Researcher: The target is an N-acetylmuramoyl-L-alanine amidase from Bacteroidaceae.

Its sequence is: MDTDSESNYHRSHRRCRRTRPERLYLMIMRTITLIIIHCSATPEGRRLDFETCRRDHIRHRGFTDIGYHFYITRDGEIHRGRPLEKVGAHCKNHNRHSIGICYEGGLSADCTPADTRTLMQKGSMLALLRELRLLFPKALIVGHHDLNPVKPCPCFDAVKEYRF

The starting design is a 69-residue minibinder: MDISKMSKEEVIELLLEGQMMAPDDVEARLEEYEKTKDVEELYNMLKYNFGDDLTEEQIKEIVKIIASD

Co-folded model of the target and the binder:
Amino acid sequence: MDTDSESNYHRSHRRCRRTRPERLYLMIMRTITLIIIHCSATPEGRRLDFETCRRDHIRHRGFTDIGYHFYITRDGEIHRGRPLEKVGAHCKNHNRHSIGICYEGGLSADCTPADTRTLMQKGSMLALLRELRLLFPKALIVGHHDLNPVKPCPCFDAVKEYRF
Amino acid sequence: MDISKMSKEEVIELLLEGQMMAPDDVEARLEEYEKTKDVEELYNMLKYNFGDDLTEEQIKEIVKIIASD
Repeated sequence: MDTDSESNYHRSHRRCRRTRPERLYLMIMRTITLIIIHCSATPEGRRLDFETCRRDHIRHRGFTDIGYHFYITRDGEIHRGRPLEKVGAHCKNHNRHSIGICYEGGLSADCTPADTRTLMQKGSMLALLRELRLLFPKALIVGHHDLNPVKPCPCFDAVKEYRF
Repeated sequence: MDISKMSKEEVIELLLEGQMMAPDDVEARLEEYEKTKDVEELYNMLKYNFGDDLTEEQIKEIVKIIASD
């Protein structure tokens, strides 16, 4: 799928509370060198909830699942997309070695690129990235634009924001 | 790159190596094509997912090779 498509995915988590970062890292069979931040290109005032995003990727792009590994809705909820061990479909030429995180938003109400992240999204994104850095300490955190400069996605400077 | 001279296996490997879709996604779409034989759907999917890197003529050749048997 076109990387532009951060648009083109219940269970009790009782076991997860015991998973160590090293164990999770060893369960991932692919090398992760990038954590890539996306936006859904959804204008303020509209919603693109996780299930709709996942359905759009499956129906319209032919993916087996949502292309991102994580999707963060405007209320700050973090939805798990594709399993981390699966290759995502979110950034052309960079899917095999990356984790894709998308936040709902990225356009102002008049459909122009803008940093529309809510305070809850900012908090959730930071918390998620700190956890992912424990799992993948050598991975660089970048925005989609940093790999494809013609795109404004994620409509804020992720490299500058997440220098930790 | 001259797709008209590629085997079906070489074309499939090109799609899997391109990093435009995940490998699982490519495999699923090829399996769906084998089930439905819907050439137009295969073309549209490839154009949507690979259109930035392949010309329409190249995509038509890929479809032709995949559909050849």

What is the site like?

Modeller: It is mostly loops beside a short helical stretch. The target offers basic side chains, including Arg61, Arg82, Lys86, Lys92 and Arg96, along with hydrophobic Phe63 and Val87. The binder meets it mainly through helices 2 and 3 and the loop after helix 1. All structures here are computer models, and the effects on binding are predicted from them rather than measured.

Researcher: What does Arg29Lys do in the binder's helix 2?

Modeller: It is predicted to diminish binding, so Arg29 stays. Either side chain rests against target Gly62, but with lysine, binder Asp53 loses its packing against target Lys92. Keeping the positive charge appears insufficient.

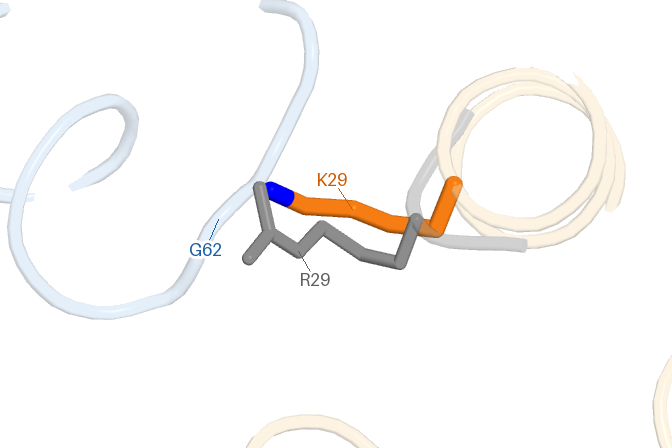
Arg29Lys near target Gly62, with the old side chain in gray, the new one in orange and the target in blue. Only one of the repeated predictions is pictured each time, with dashes for its possible hydrogen bonds; the text counts only contacts that most of the models share.

Researcher: And Tyr43Phe, in helix 3?

Modeller: That variant scores about level with the baseline, our best design so far, and is not kept. Neither ring makes a lasting contact with the target, so the hydroxyl probably matters little there.

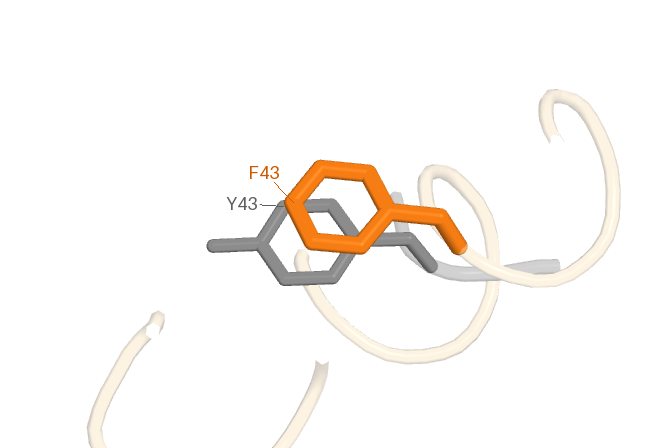
Tyr43Phe, with no target residue near enough to be drawn.

Researcher: What about Asp52Gln, in the same helix?

Modeller: Predicted binding is essentially unchanged, and Asp52 remains. The aspartate only grazes target Lys92, and glutamine finds no regular partner. Binder Tyr48 gains packing against target His60, without evident benefit.

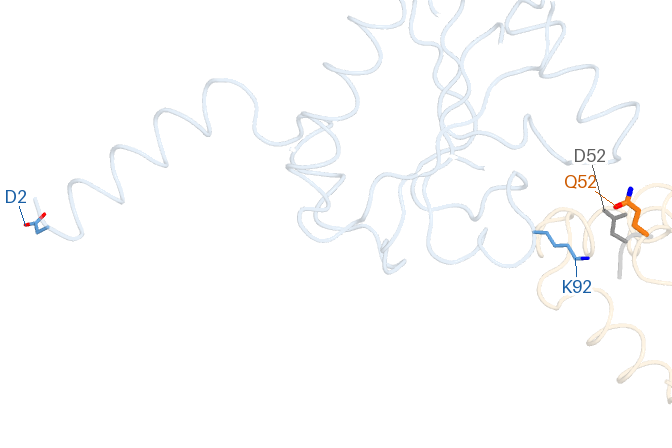
Asp52Gln with target Asp2 and Lys92.

Researcher: How does Met21Tyr fare in the binder's loop?

Modeller: It scores far below the baseline and is dropped. Met21 lies against target Phe63, whereas the tyrosine variant cannot be placed reliably. A rigid ring may not fit where a flexible chain does.

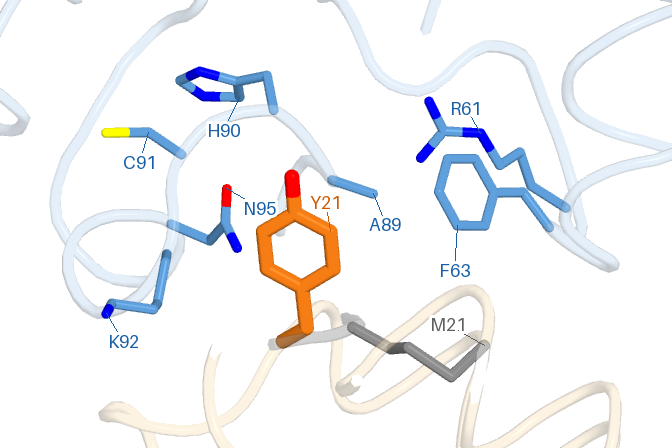
Met21Tyr among target residues including Arg61, Phe63, Ala89 and Lys92.

Researcher: And Gln19Gly, also in that loop?

Modeller: This mutation is predicted to boost binding and enters the baseline. The backbone of Gln19 hydrogen-bonds to target Asn95, while glycine only brushes target Lys92, Asn93 and Asn95. However, binder Glu17 gains a salt bridge to target Arg96, and binder Met20 packs against target Cys91. Glycine allows backbone angles that other residues disfavor, which may let its neighbors settle better.

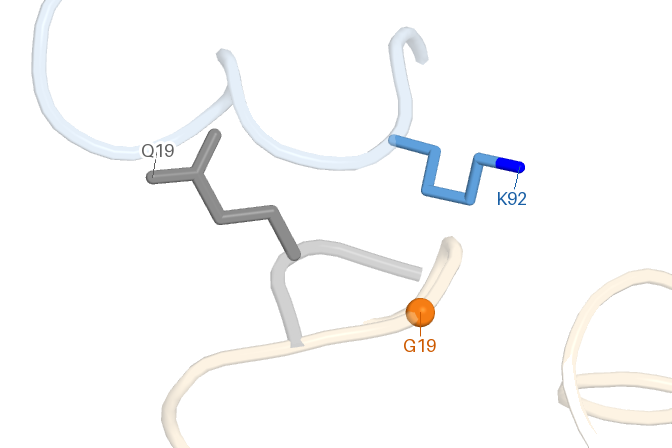
Gln19Gly near target Lys92, with the old binder laid onto the new pose.

Researcher: What happens with Gly19Tyr?

Modeller: It is computed to be unfavorable, so Gly19 stays. Tyrosine makes a backbone-to-backbone hydrogen bond with target Asn93, and binder Met20 gains packing against target Lys92. But Met20 loses its backbone bond to target Asn95, and Glu17 its bridge to target Arg96. This fits the idea that the loop benefits from glycine's freedom.

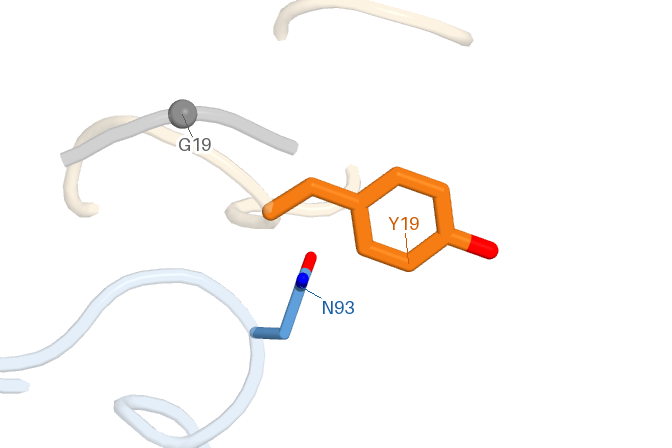
Gly19Tyr near target Asn93, with the old binder laid onto the new pose.

Researcher: What about Met21Asp in the loop?

Modeller: It is predicted to diminish binding sharply and is discarded. No trustworthy pose emerges, so the new contacts are unknown. A short, charged side chain is presumably a poor substitute for methionine against target Phe63.

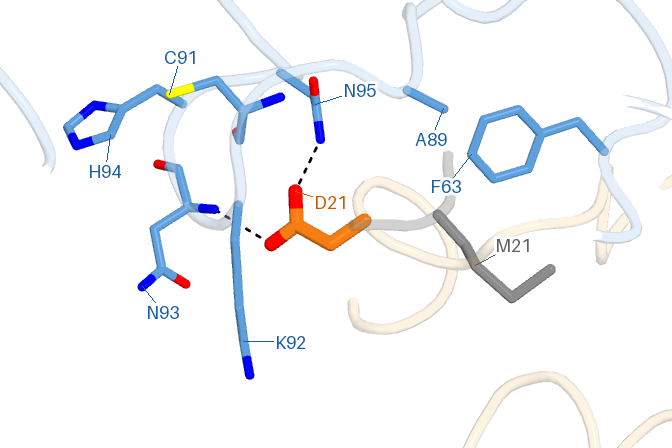
Met21Asp among target residues including Phe63, Ala89, Lys92 and Asn95.

Researcher: Glu17Lys reverses a charge in the loop. What follows?

Modeller: The variant scores about the same as the baseline, which keeps Glu17. The salt bridge to target Arg96 disappears and lysine forms no stable replacement, suggesting that this bridge is dispensable.

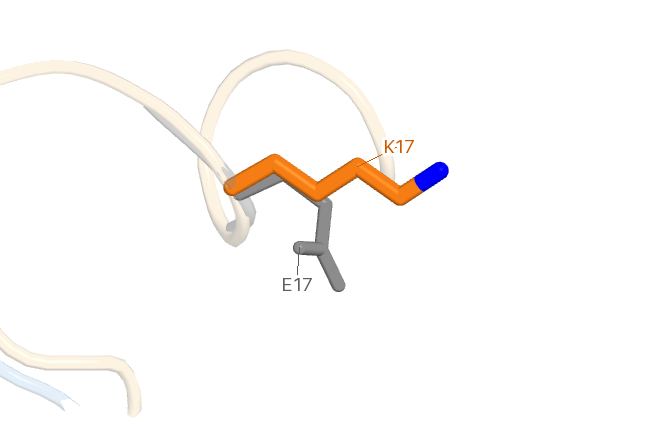
Glu17Lys, with the old binder laid onto the new pose and no target residue close enough to draw.

Researcher: And Glu17Ile?

Modeller: That one scores below the baseline and is set aside. Isoleucine trades the salt bridge for a glancing contact with target Arg96. Since lysine loses the same bridge harmlessly, the contacts do not explain the result. Perhaps a hydrophobic side chain that branches near the backbone suits this loop poorly.

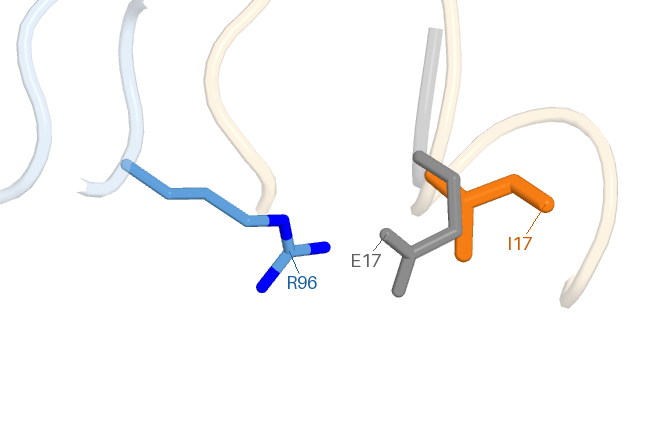
Glu17Ile beside target Arg96.

Researcher: What does Asn49Tyr do in helix 3?

Modeller: It is computed to be strongly unfavorable, and Asn49 stays. Tyrosine retains the hydrogen bond to the backbone of target Arg61 and adds packing against that residue. Meanwhile, binder Tyr48 loses its own packing there, and Glu17 loses its bridge to target Arg96. The larger ring may displace its neighbor and disturb the wider fit.

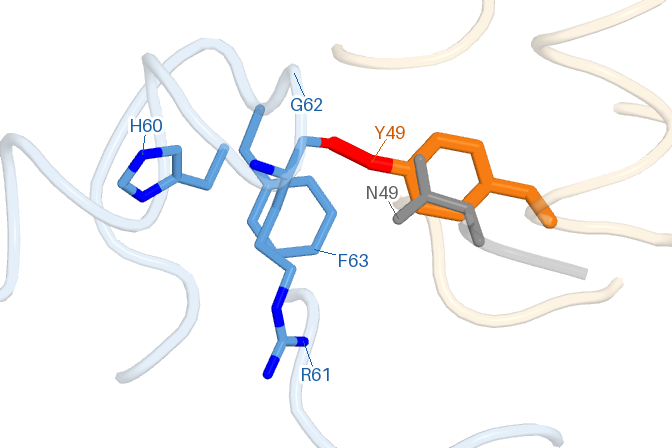
Asn49Tyr with target His60, Arg61, Gly62 and Phe63.

Researcher: How about Met20Pro in the loop?

Modeller: It is computed to be favorable and is carried forward. Methionine lies against target His90 and Cys91, with a backbone hydrogen bond to Asn95, whereas proline sits against target Lys92. Binder Gly18 gains a backbone-to-backbone bond with target Asn93, and Gly19's backbone now bonds to Asn95, although Glu17 loses its salt bridge. Proline restricts the backbone and may hold the loop in a shape suited to these bonds.

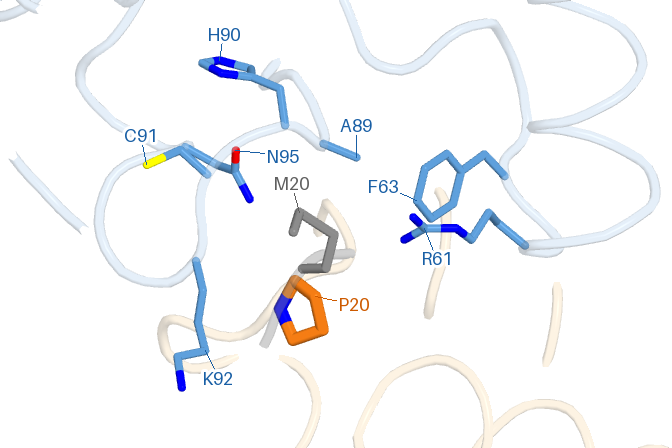
Met20Pro among target residues including His90, Cys91, Lys92 and Asn95.

Researcher: What does Arg29Lys do on this baseline?

Modeller: It scores below the baseline, so arginine is retained. Here Arg29 both touches target Gly62 and hydrogen-bonds to its backbone, while lysine keeps only the packing. Arginine's longer reach and broad guanidinium group may explain the preference in both backgrounds.

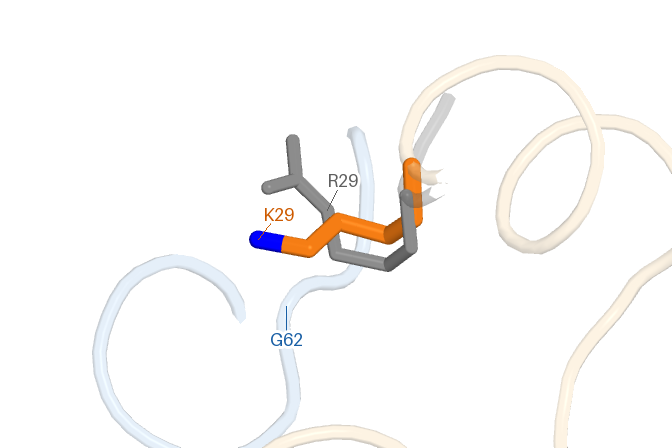
Arg29Lys beside target Gly62.

Researcher: And Ala22Asp, just before helix 2?

Modeller: The mutation is predicted to diminish binding greatly and is rejected. Ala22 nestles against target Val87, and with aspartate the binder has no dependable placement. Pressing a larger, charged group against valine would plausibly cost both space and hydration.

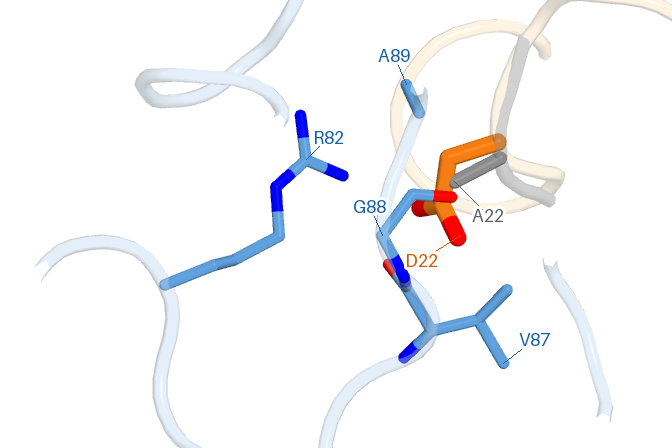
Ala22Asp laid onto the earlier design's pose, with target Arg82, Val87, Gly88 and Ala89.

Researcher: What about Leu16Lys, in helix 1?

Modeller: It is computed to be roughly neutral, and Leu16 remains. Both residues hydrogen-bond to target Arg96 through their backbone, which probably explains why this side-chain swap matters little.

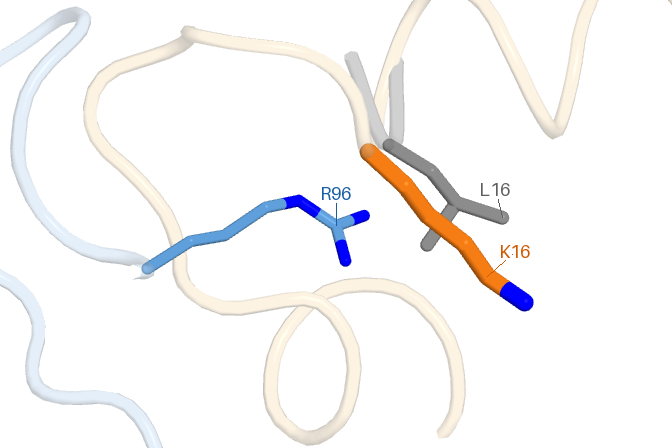
Leu16Lys beside target Arg96.

Researcher: How does Asp25Phe fare in helix 2?

Modeller: It scores far below the baseline and is not adopted. Asp25 packs against target Phe63, hydrogen-bonds to both the backbone and side chain of Thr64, and forms a salt bridge with Arg82. The variant's pose is too uncertain to interpret, but phenylalanine's ring cannot supply those polar interactions, a likely reason for the drop.

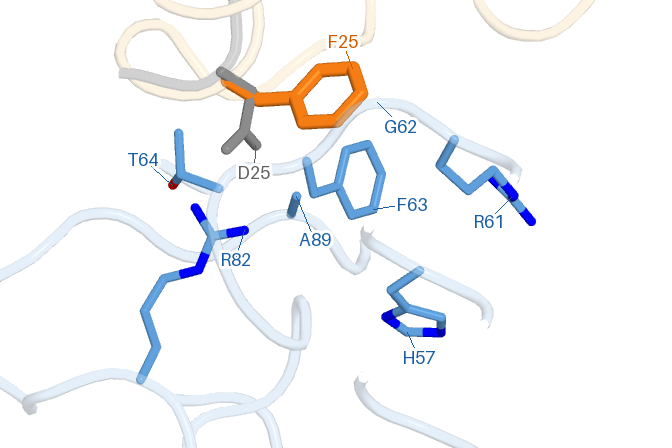
Asp25Phe laid onto the earlier design's pose, with target residues including Phe63, Thr64 and Arg82.

Researcher: And Tyr48Ile, in helix 3?

Modeller: This variant scores above the baseline and replaces it. Tyrosine leans on target Arg61, while the smaller isoleucine only skims target His60 and Arg61. The contacts do not account for the gain.

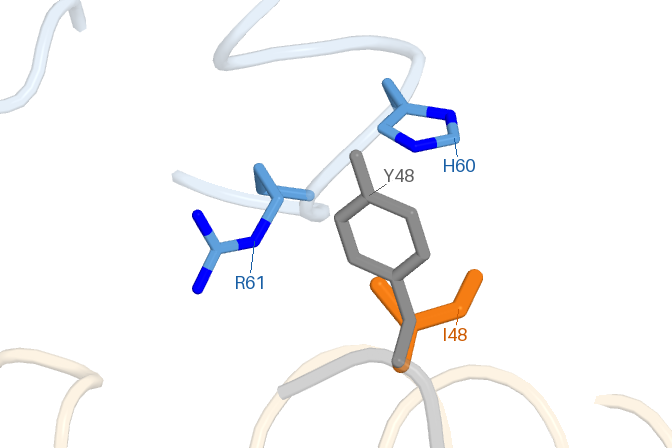
Tyr48Ile with target His60 and Arg61.

Researcher: With proline now next to it, what does Met21Tyr do?

Modeller: It is computed to be highly unfavorable, so Met21 stays. Tyrosine contacts target Phe63 as methionine does, but the backbone bonds from binder Gly18 to target Asn93 and from Gly19 to target Asn95 are lost. Accommodating the ring seems to pull the loop out of position.

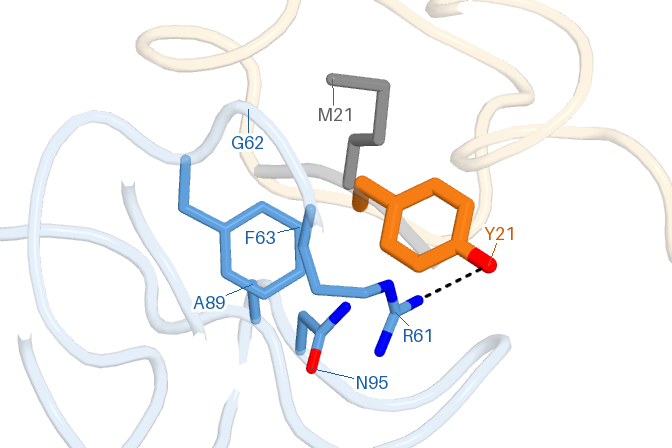
Met21Tyr with target Arg61, Gly62, Phe63, Ala89 and Asn95.

Researcher: What about Met45Arg, in helix 3?

Modeller: It is predicted to boost binding and is kept. Methionine has no persistent contact with the target, whereas arginine hydrogen-bonds to the backbone of target His60. Its long side chain probably brings a donor within reach of a carbonyl oxygen, which could help even at a site this basic.

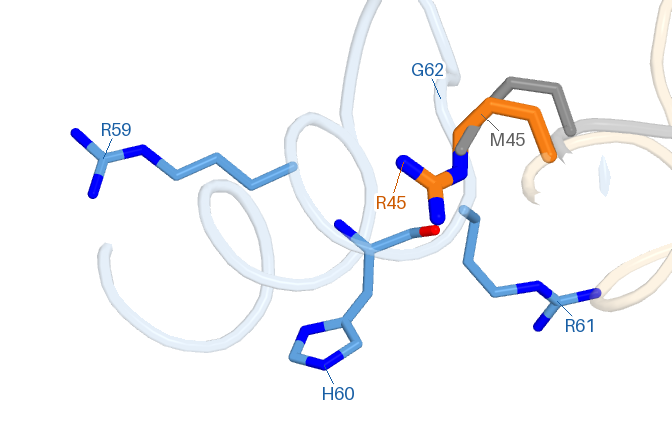
Met45Arg with target Arg59, His60, Arg61 and Gly62.

Researcher: Which design comes out best overall?

Modeller: The one carrying Gln19Gly, Met20Pro, Met45Arg and Tyr48Ile. It scores far above the starting design, and its interface is predicted with confidence.

Its sequence is: MDISKMSKEEVIELLLEGGPMAPDDVEARLEEYEKTKDVEELYNRLKINFGDDLTEEQIKEIVKIIASD

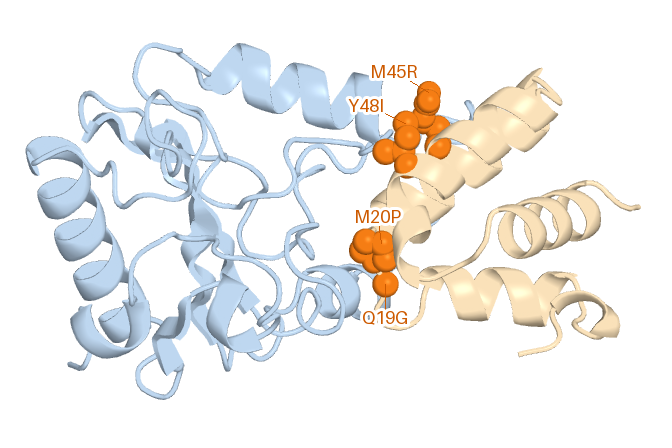
The whole final complex, with the target in pale blue, the binder in pale orange and the side chains that differ from the start as orange spheres.

Researcher: So what does this target want from a binder?

Modeller: In the binder's loop, the predictions favor glycine at 19 and proline at 20. That pairing puts proline against target Lys92 and presents the backbone of Gly18 and Gly19 to target Asn93 and Asn95. They also favor small, nonpolar Ala22 against target Val87, and flexible Met21, although its contact with target Phe63 is not a steady feature of the final model.

In helix 2, they favor Asp25 for its polar network with target Thr64 and Arg82, and Arg29 for reaching target Gly62. In helix 3, the preference is for Arg45 and compact Asn49, which hydrogen-bond to the target backbone at His60 and Arg61, and for Ile48, which packs against Arg61 in the final model. Binder Pro23 against target Val87, and the salt bridges from Asp24 to target Lys86 and Asp53 to target Lys92, also belong to the interface, though no variant tests them.

The predictions argue most strongly against tyrosine or aspartate at binder position 21, aspartate at 22, phenylalanine at 25 and tyrosine at 49. They also disfavor isoleucine at 17, tyrosine at 19 and lysine at 29. Adding acidic residues simply because the site is basic finds no support here, as the modelled gains seem to come more from loop shape and well-placed hydrogen bonds.